# Side-chain swaps in a minibinder against a PadR family regulator

The starting design was a 73-residue, three-helix minibinder modelled against a PadR family transcriptional regulator from a Candidatus Bathyarchaeota archaeon.

Target: MSGEERLVKATIRGLSRAIILWLLLGEGMSGYKLTKEMRRITGQPYTPGVIYPLLYELEEKRLIIGEWMQKGRRKLKHYSITDEGRKVLNNIRGALEKPIKDLLMDLIE

Starting design: SDREEGERLFAELMRVYIQIQKAKEEFRRTGDPALEERIEALKRRYRRIVDELMKKMPPLEIFIKAINFLYFQ

Computed backbone of the complex, before any changes:
Amino acid sequence: MSGEERLVKATIRGLSRAIILWLLLGEGMSGYKLTKEMRRITGQPYTPGVIYPLLYELEEKRLIIGEWMQKGRRKLKHYSITDEGRKVLNNIRGALEKPIKDLLMDLIE
Amino acid sequence: SDREEGERLFAELMRVYIQIQKAKEEFRRTGDPALEERIEALKRRYRRIVDELMKKMPPLEIFIKAINFLYFQ
């Protein structure tokens, strides 16, 4: 992996918390499903070892809430975004709108 | 739906991006002045698609998809 590719991957990883909040804005889901969705949308090899520490951080900051739910014979922790999480995500979206549009326009110059 | 339209717009944006890059490369090789007009027409279309895409797809998703397209696909 080249140094350039490593930097791009690190940049995507730095956005992981925002992407988690954004996915949970659409629907609540388990950490397992979140790991799968993170892989799908980023194309990066997220693992439970990467995802769960981020979920614990977001839960500690009260941006998401996890609730144990019974599914058949087992319990799974189902995460959903809080009102504070929605506020944080809206601020991030607002801050990123112009820079991302400018980047897209710059690609063709 | 907005998601389906956003996906369609993103795919079209990438197709136009590729067309722009190919036209620029051909212009560098040939100097054909007709290619300058074509490049500018493609850029206008690209900009219109960006404006519409930003209405249908979250900025963060657009950024991630663009990076994946440009660097990892």

The binder's first two helices lay against the target's C-terminal end, around L104 to E109. Its third helix ran along a largely hydrophobic surface that included the target's I12, L15, I19 and I100. All structures and binding effects here came from computation, not measurement. Each mutant was built on the running best, initially the starting design, and compared with it.

## R47I/I64N

Binder R47 touched target M105 and formed a salt bridge with E109, while binder I64 nestled against target I12, I19 and T42. Predicted binding was reduced. I47 kept only M105, N64 touched only I41, and binder N68 lost its hydrogen bond to the target's T42 backbone. A polar amide probably suited this greasy patch poorly, though the lost charge could also have mattered.

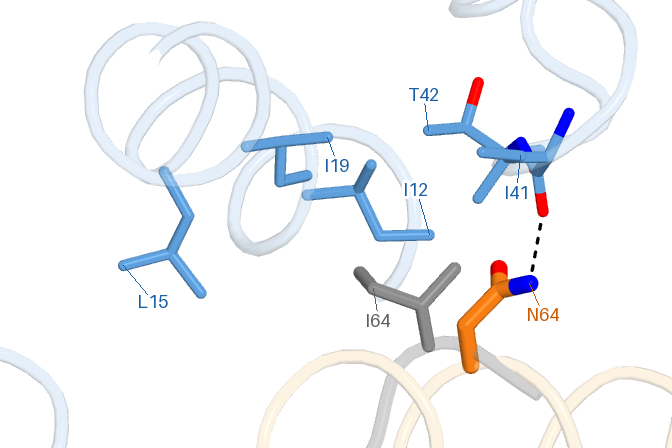
I64N near target I12, I19 and T42, with the old side chain gray, the new one orange and target residues blue. The close-ups each come from a single predicted structure, whose polar contacts are dashed; the text counts only contacts that most of the models share.

## E61R

Binder E61 rested against target W22 and I41. Reversing its charge left predicted binding unchanged. R61 kept W22 but sat near the target's like-charged R40, so the acid seemed dispensable.

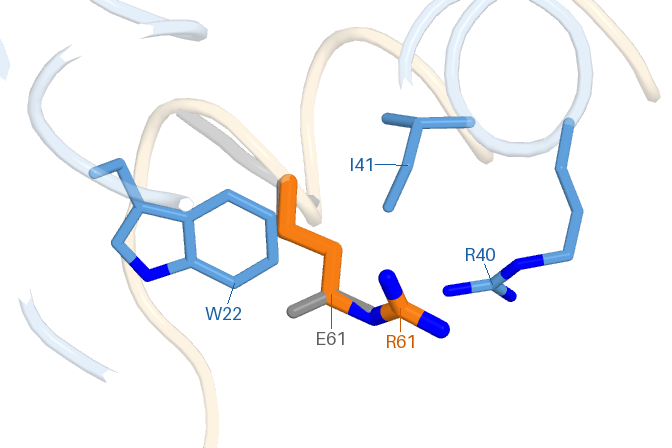
E61R beside target W22, R40 and I41.

## I20V/I64G

Binder I20 touched target I108, and I64 met I12, I19 and T42. This mutant had reduced predicted binding. V20 still reached I108, but G64 only grazed I41 and T42, and the N68 hydrogen bond disappeared again. Stripping hydrophobic bulk from position 64 was the likelier cause.

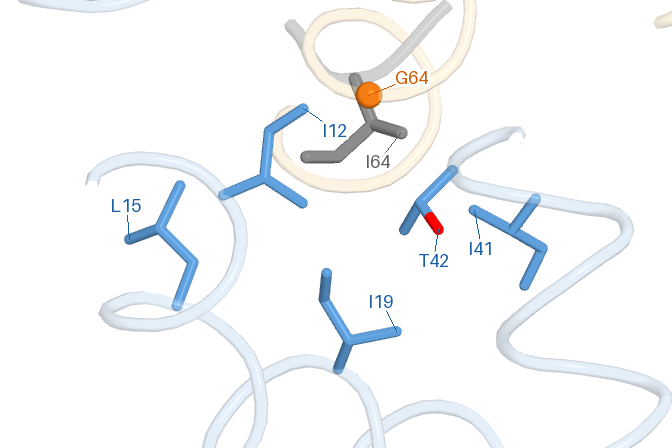
I64G among target I12, I19, I41 and T42.

## K43H/F63I

Binder K43 touched target I108 and paired with E109, while F63 lay among target L15, I100 and L103. The swaps reduced predicted binding. H43 hydrogen-bonded to the I108 backbone, I63 kept only I100, and both salt bridges to E109 vanished. Isoleucine may have filled the ring's space poorly, but neither swap was tested alone.

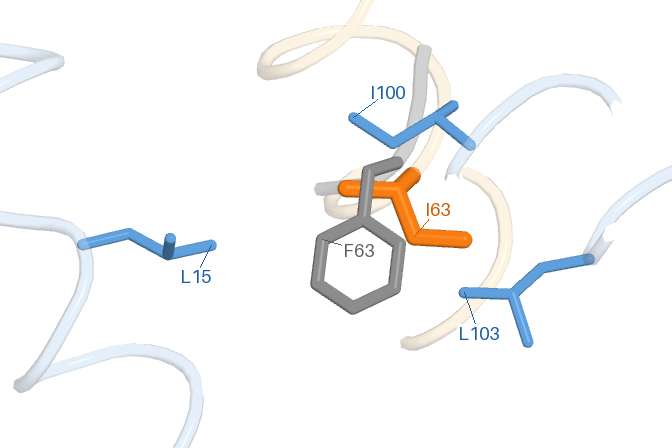
F63I facing target L15, I100 and L103.

## I20R/K24Q

Binder I20 leaned on target I108, and K24 hydrogen-bonded to the backbone of I108 and E109. Predicted binding stayed about the same. Q24 made no lasting contact, but R20 took over its hydrogen bonds while still touching I108, which may have compensated.

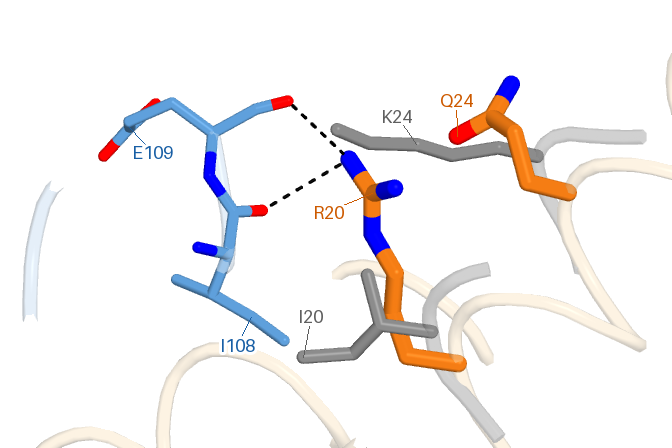
I20R/K24Q beside target I108 and E109.

## Y17L

Binder Y17 sat against target L107. With leucine there, predicted binding was unchanged. L17 kept that contact, suggesting that the ring and hydroxyl added little.

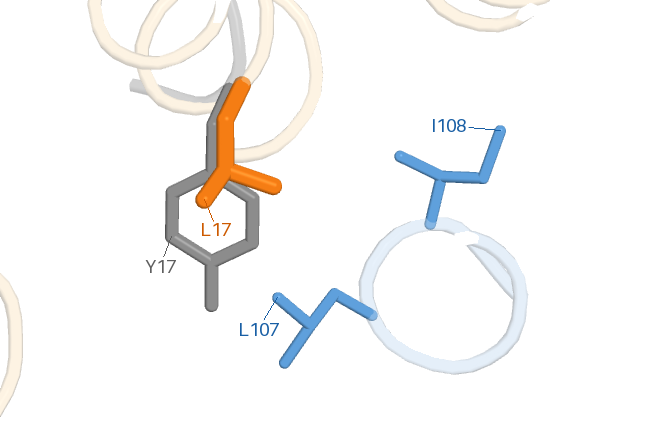
Y17L next to target L107 and I108.

## D51Y/E61A

Binder D51 formed a salt bridge with target K101, and E61 touched W22 and I41. Predicted binding again held steady. Y51 found no stable partner and A61 kept only W22, so the K101 bridge appeared expendable.

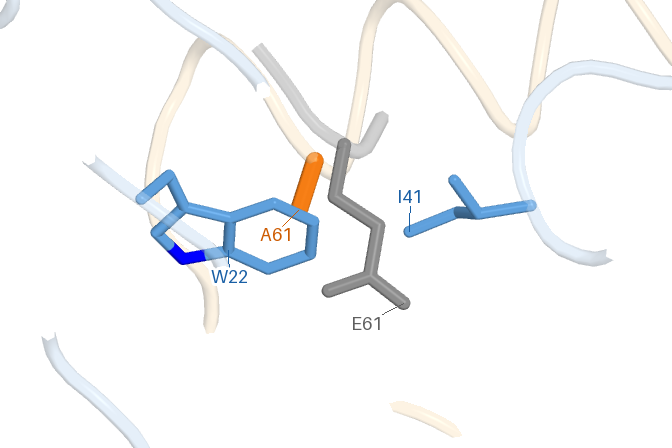
E61A near target W22 and I41.

## E61M/I67L

Binder E61 lay against target W22 and I41, and I67 against I12. Predicted binding improved, and this mutant became the running best. M61 kept both partners, while L67 reached V8 as well as I12. Methionine plausibly suited its nonpolar neighbours better than an acid did, though the gain could have come from either swap.

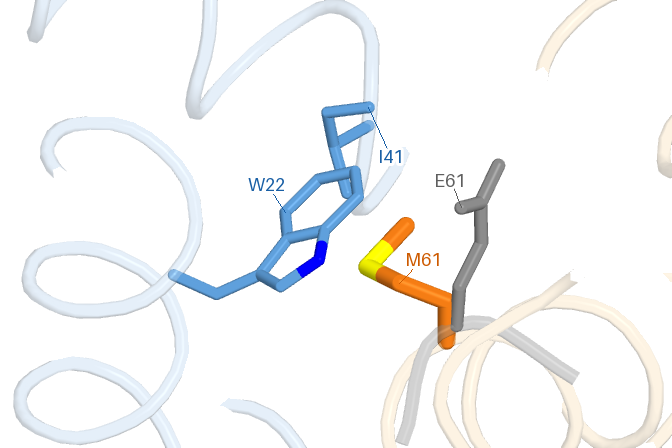
E61M against target W22 and I41.

## L60A

Binder L60 touched target L15, A18 and I19. Trimming it left predicted binding unchanged. A60 kept only L15, but binder P59 gained target L96 and M61 gained I19, perhaps offsetting the loss. The E109 salt bridges also disappeared without evident cost.

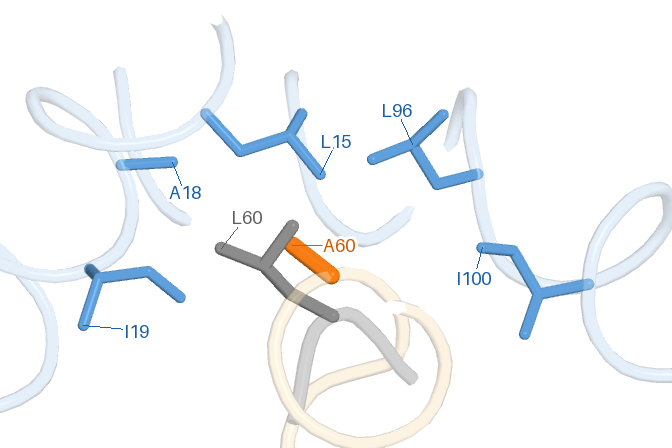
L60A among target L15, A18, I19 and L96.

## Y17L/A66L

Binder Y17 touched target L107, while A66 only brushed L104. The pair improved predicted binding and was carried forward. L17 kept L107, and L66 reached both L103 and L107, although the E109 salt bridges were lost. Since Y17L alone had been neutral in the starting design, the likely source was L66 filling space beside the target's leucines.

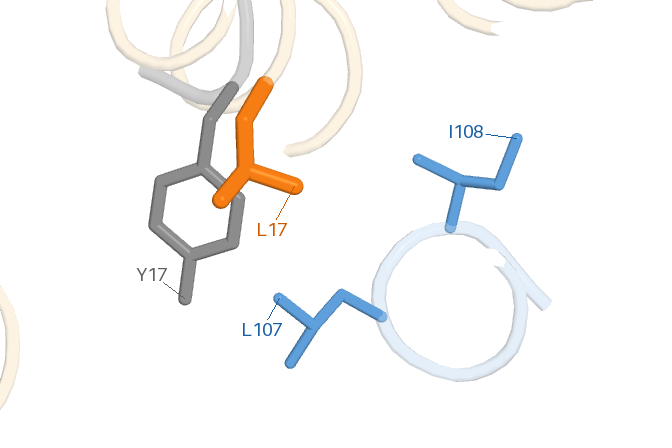
Y17L beside target L107 and I108.

## R3V

Binder R3 sat close to the target's like-charged R40. Predicted binding was unchanged by the swap. V3 made no persistent contact, and any repulsion it relieved was probably weak.

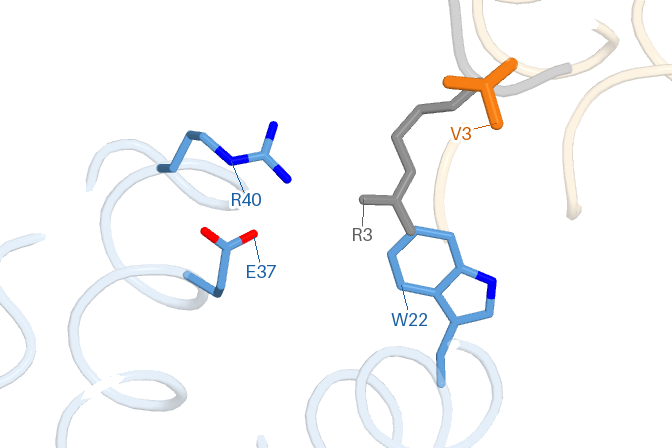
R3V near target W22, E37 and R40.

## Y71F/F72Y

In the running best, binder Y71 touched target E4 and V8 and hydrogen-bonded to E4, while F72 lay against E5, V8 and K9. Moving the hydroxyl between the rings reduced predicted binding. F71 lost the E4 hydrogen bond, and Y72 bonded to the E5 backbone but left K9. The original arrangement apparently fitted this target helix better.

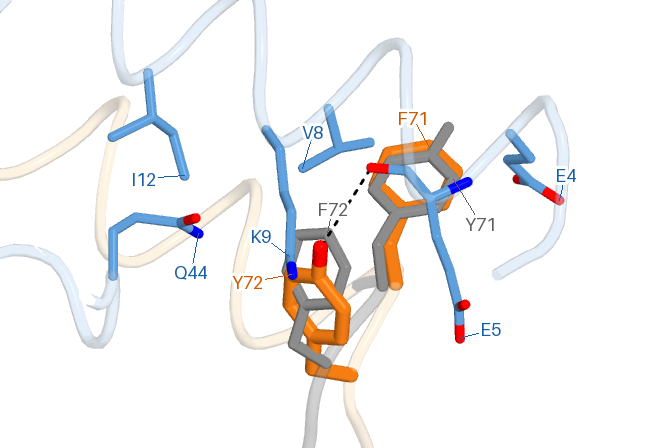
Y71F/F72Y along target E4, E5, V8 and K9.

## Y46H/Y71H

Binder Y46 touched target L104 and I108 and hydrogen-bonded to the L104 backbone, while Y71 engaged E4 and V8. Predicted binding was reduced here too. H46 kept only I108, and H71 shifted to E5 and V8. Both tyrosine hydrogen bonds were gone, probably because histidine could not reach as far.

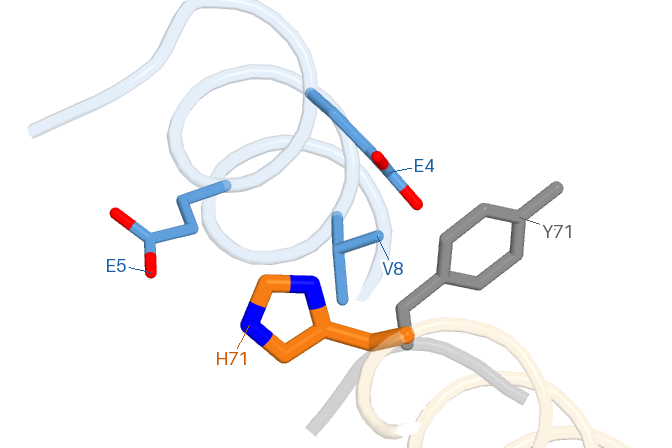
Y71H near target E4, E5 and V8.

## P58D

Binder P58, in the loop before the third helix, touched target W22. This single swap improved predicted binding and joined the running best. D58 kept W22 and formed a salt bridge with target R93, the likely reason for the gain. Binder L13 and L66 also picked up target L104.

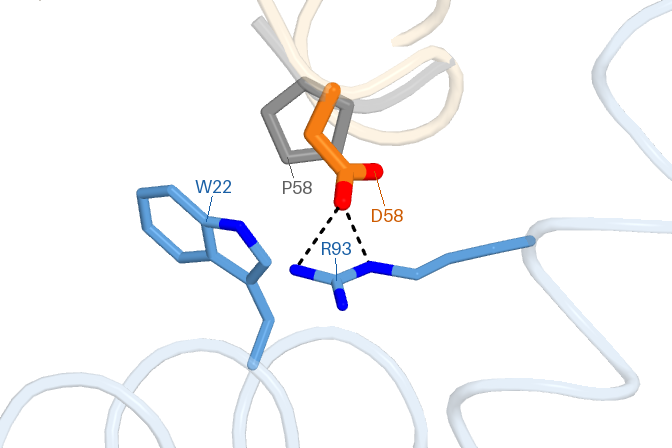
P58D beside target W22 and R93.

## K24E/F63L

Binder K24 hydrogen-bonded to the target's I108 and E109 backbone, and F63 now touched T11, L15, I100 and L103. The mutant showed unchanged predicted binding. E24 only skimmed I108, while L63 kept L15 and I100. Retaining L15, which isoleucine had lost, may have been enough.

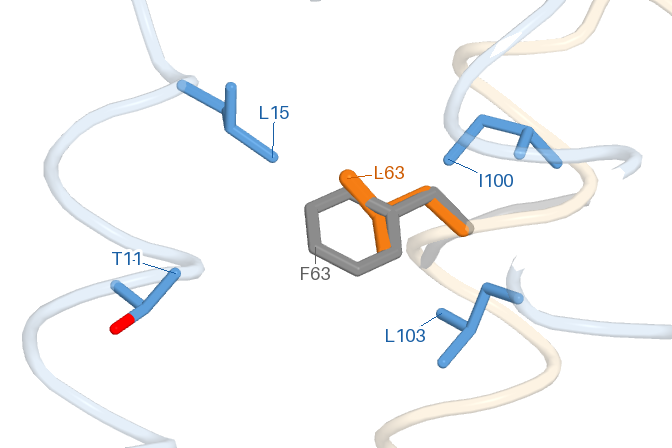
F63L among target T11, L15, I100 and L103.

## R3F/D58K

Binder R3 lay near target R40, while D58 touched W22 and paired with R93. Predicted binding was sharply reduced. F3 made no stable contact, K58 kept only W22, and binder P59 and L60 lost target I100 and L96, respectively. Given the neutral R3V result, the likely cause was replacing the salt bridge with a positive charge near R93.

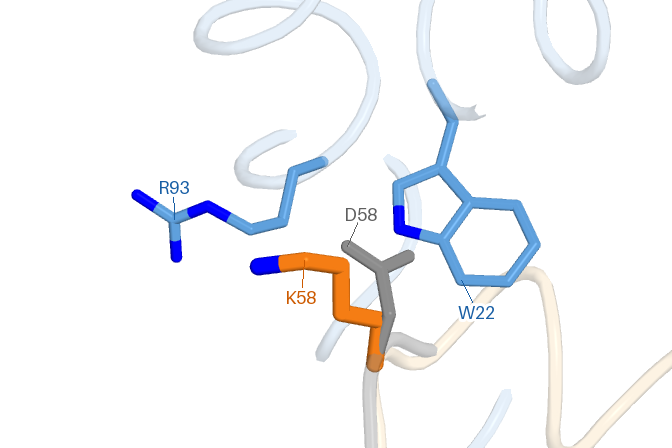
D58K near target W22 and R93.

## R47K/V50I

Binder R47 touched target M105, and V50 met K101, L104 and M105. These conservative swaps left predicted binding unchanged. Both new side chains kept the same partners, so the extra carbon at position 50 seemed to add little.

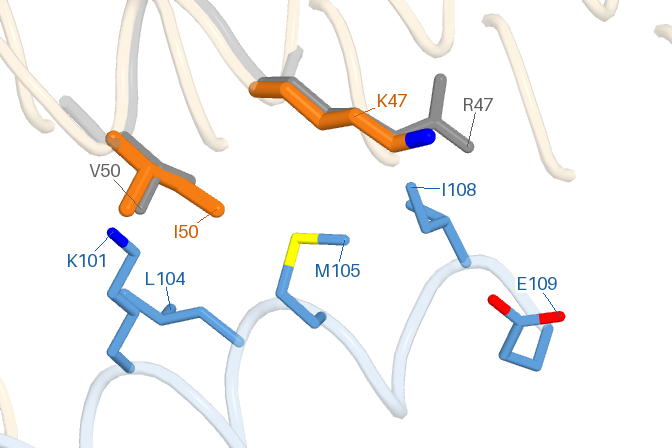
R47K/V50I beside target K101, L104 and M105.

## The final design and what this target wants

The best design carried Y17L/P58D/E61M/A66L/I67L. Its predicted binding was greatly improved over the start, and its interface was modelled with confidence.

Final design: SDREEGERLFAELMRVLIQIQKAKEEFRRTGDPALEERIEALKRRYRRIVDELMKKMDPLMIFIKLLNFLYFQ

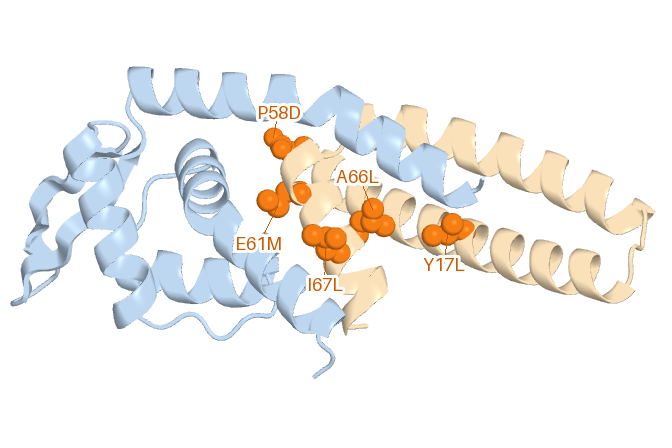
The final complex, with the target pale blue, the binder pale orange and side chains that differ from the start as orange spheres.

The predictions favored a hydrophobic third helix on the binder: isoleucine at 64 against target I12 and I19, phenylalanine or leucine at 63 against L15 and I100, and leucine at 66 against L103 and L107. M61 and L67 were favored as a pair.

Among polar contacts, the clearest preference was for aspartate at binder position 58, facing target R93. The predictions also supported keeping binder Y46, Y71 and F72, although these were only changed in pairs. The salt bridges to target K101 and E109 appeared dispensable, and binder positions 3, 17, 24 and 60 tolerated the swaps described in the neutral mutants.

The main things to avoid, as inferred from paired swaps, were a positive charge at binder position 58, a polar or absent side chain at 64, and loss of the tyrosine hydrogen bonds. Isoleucine at 63 also remained suspect.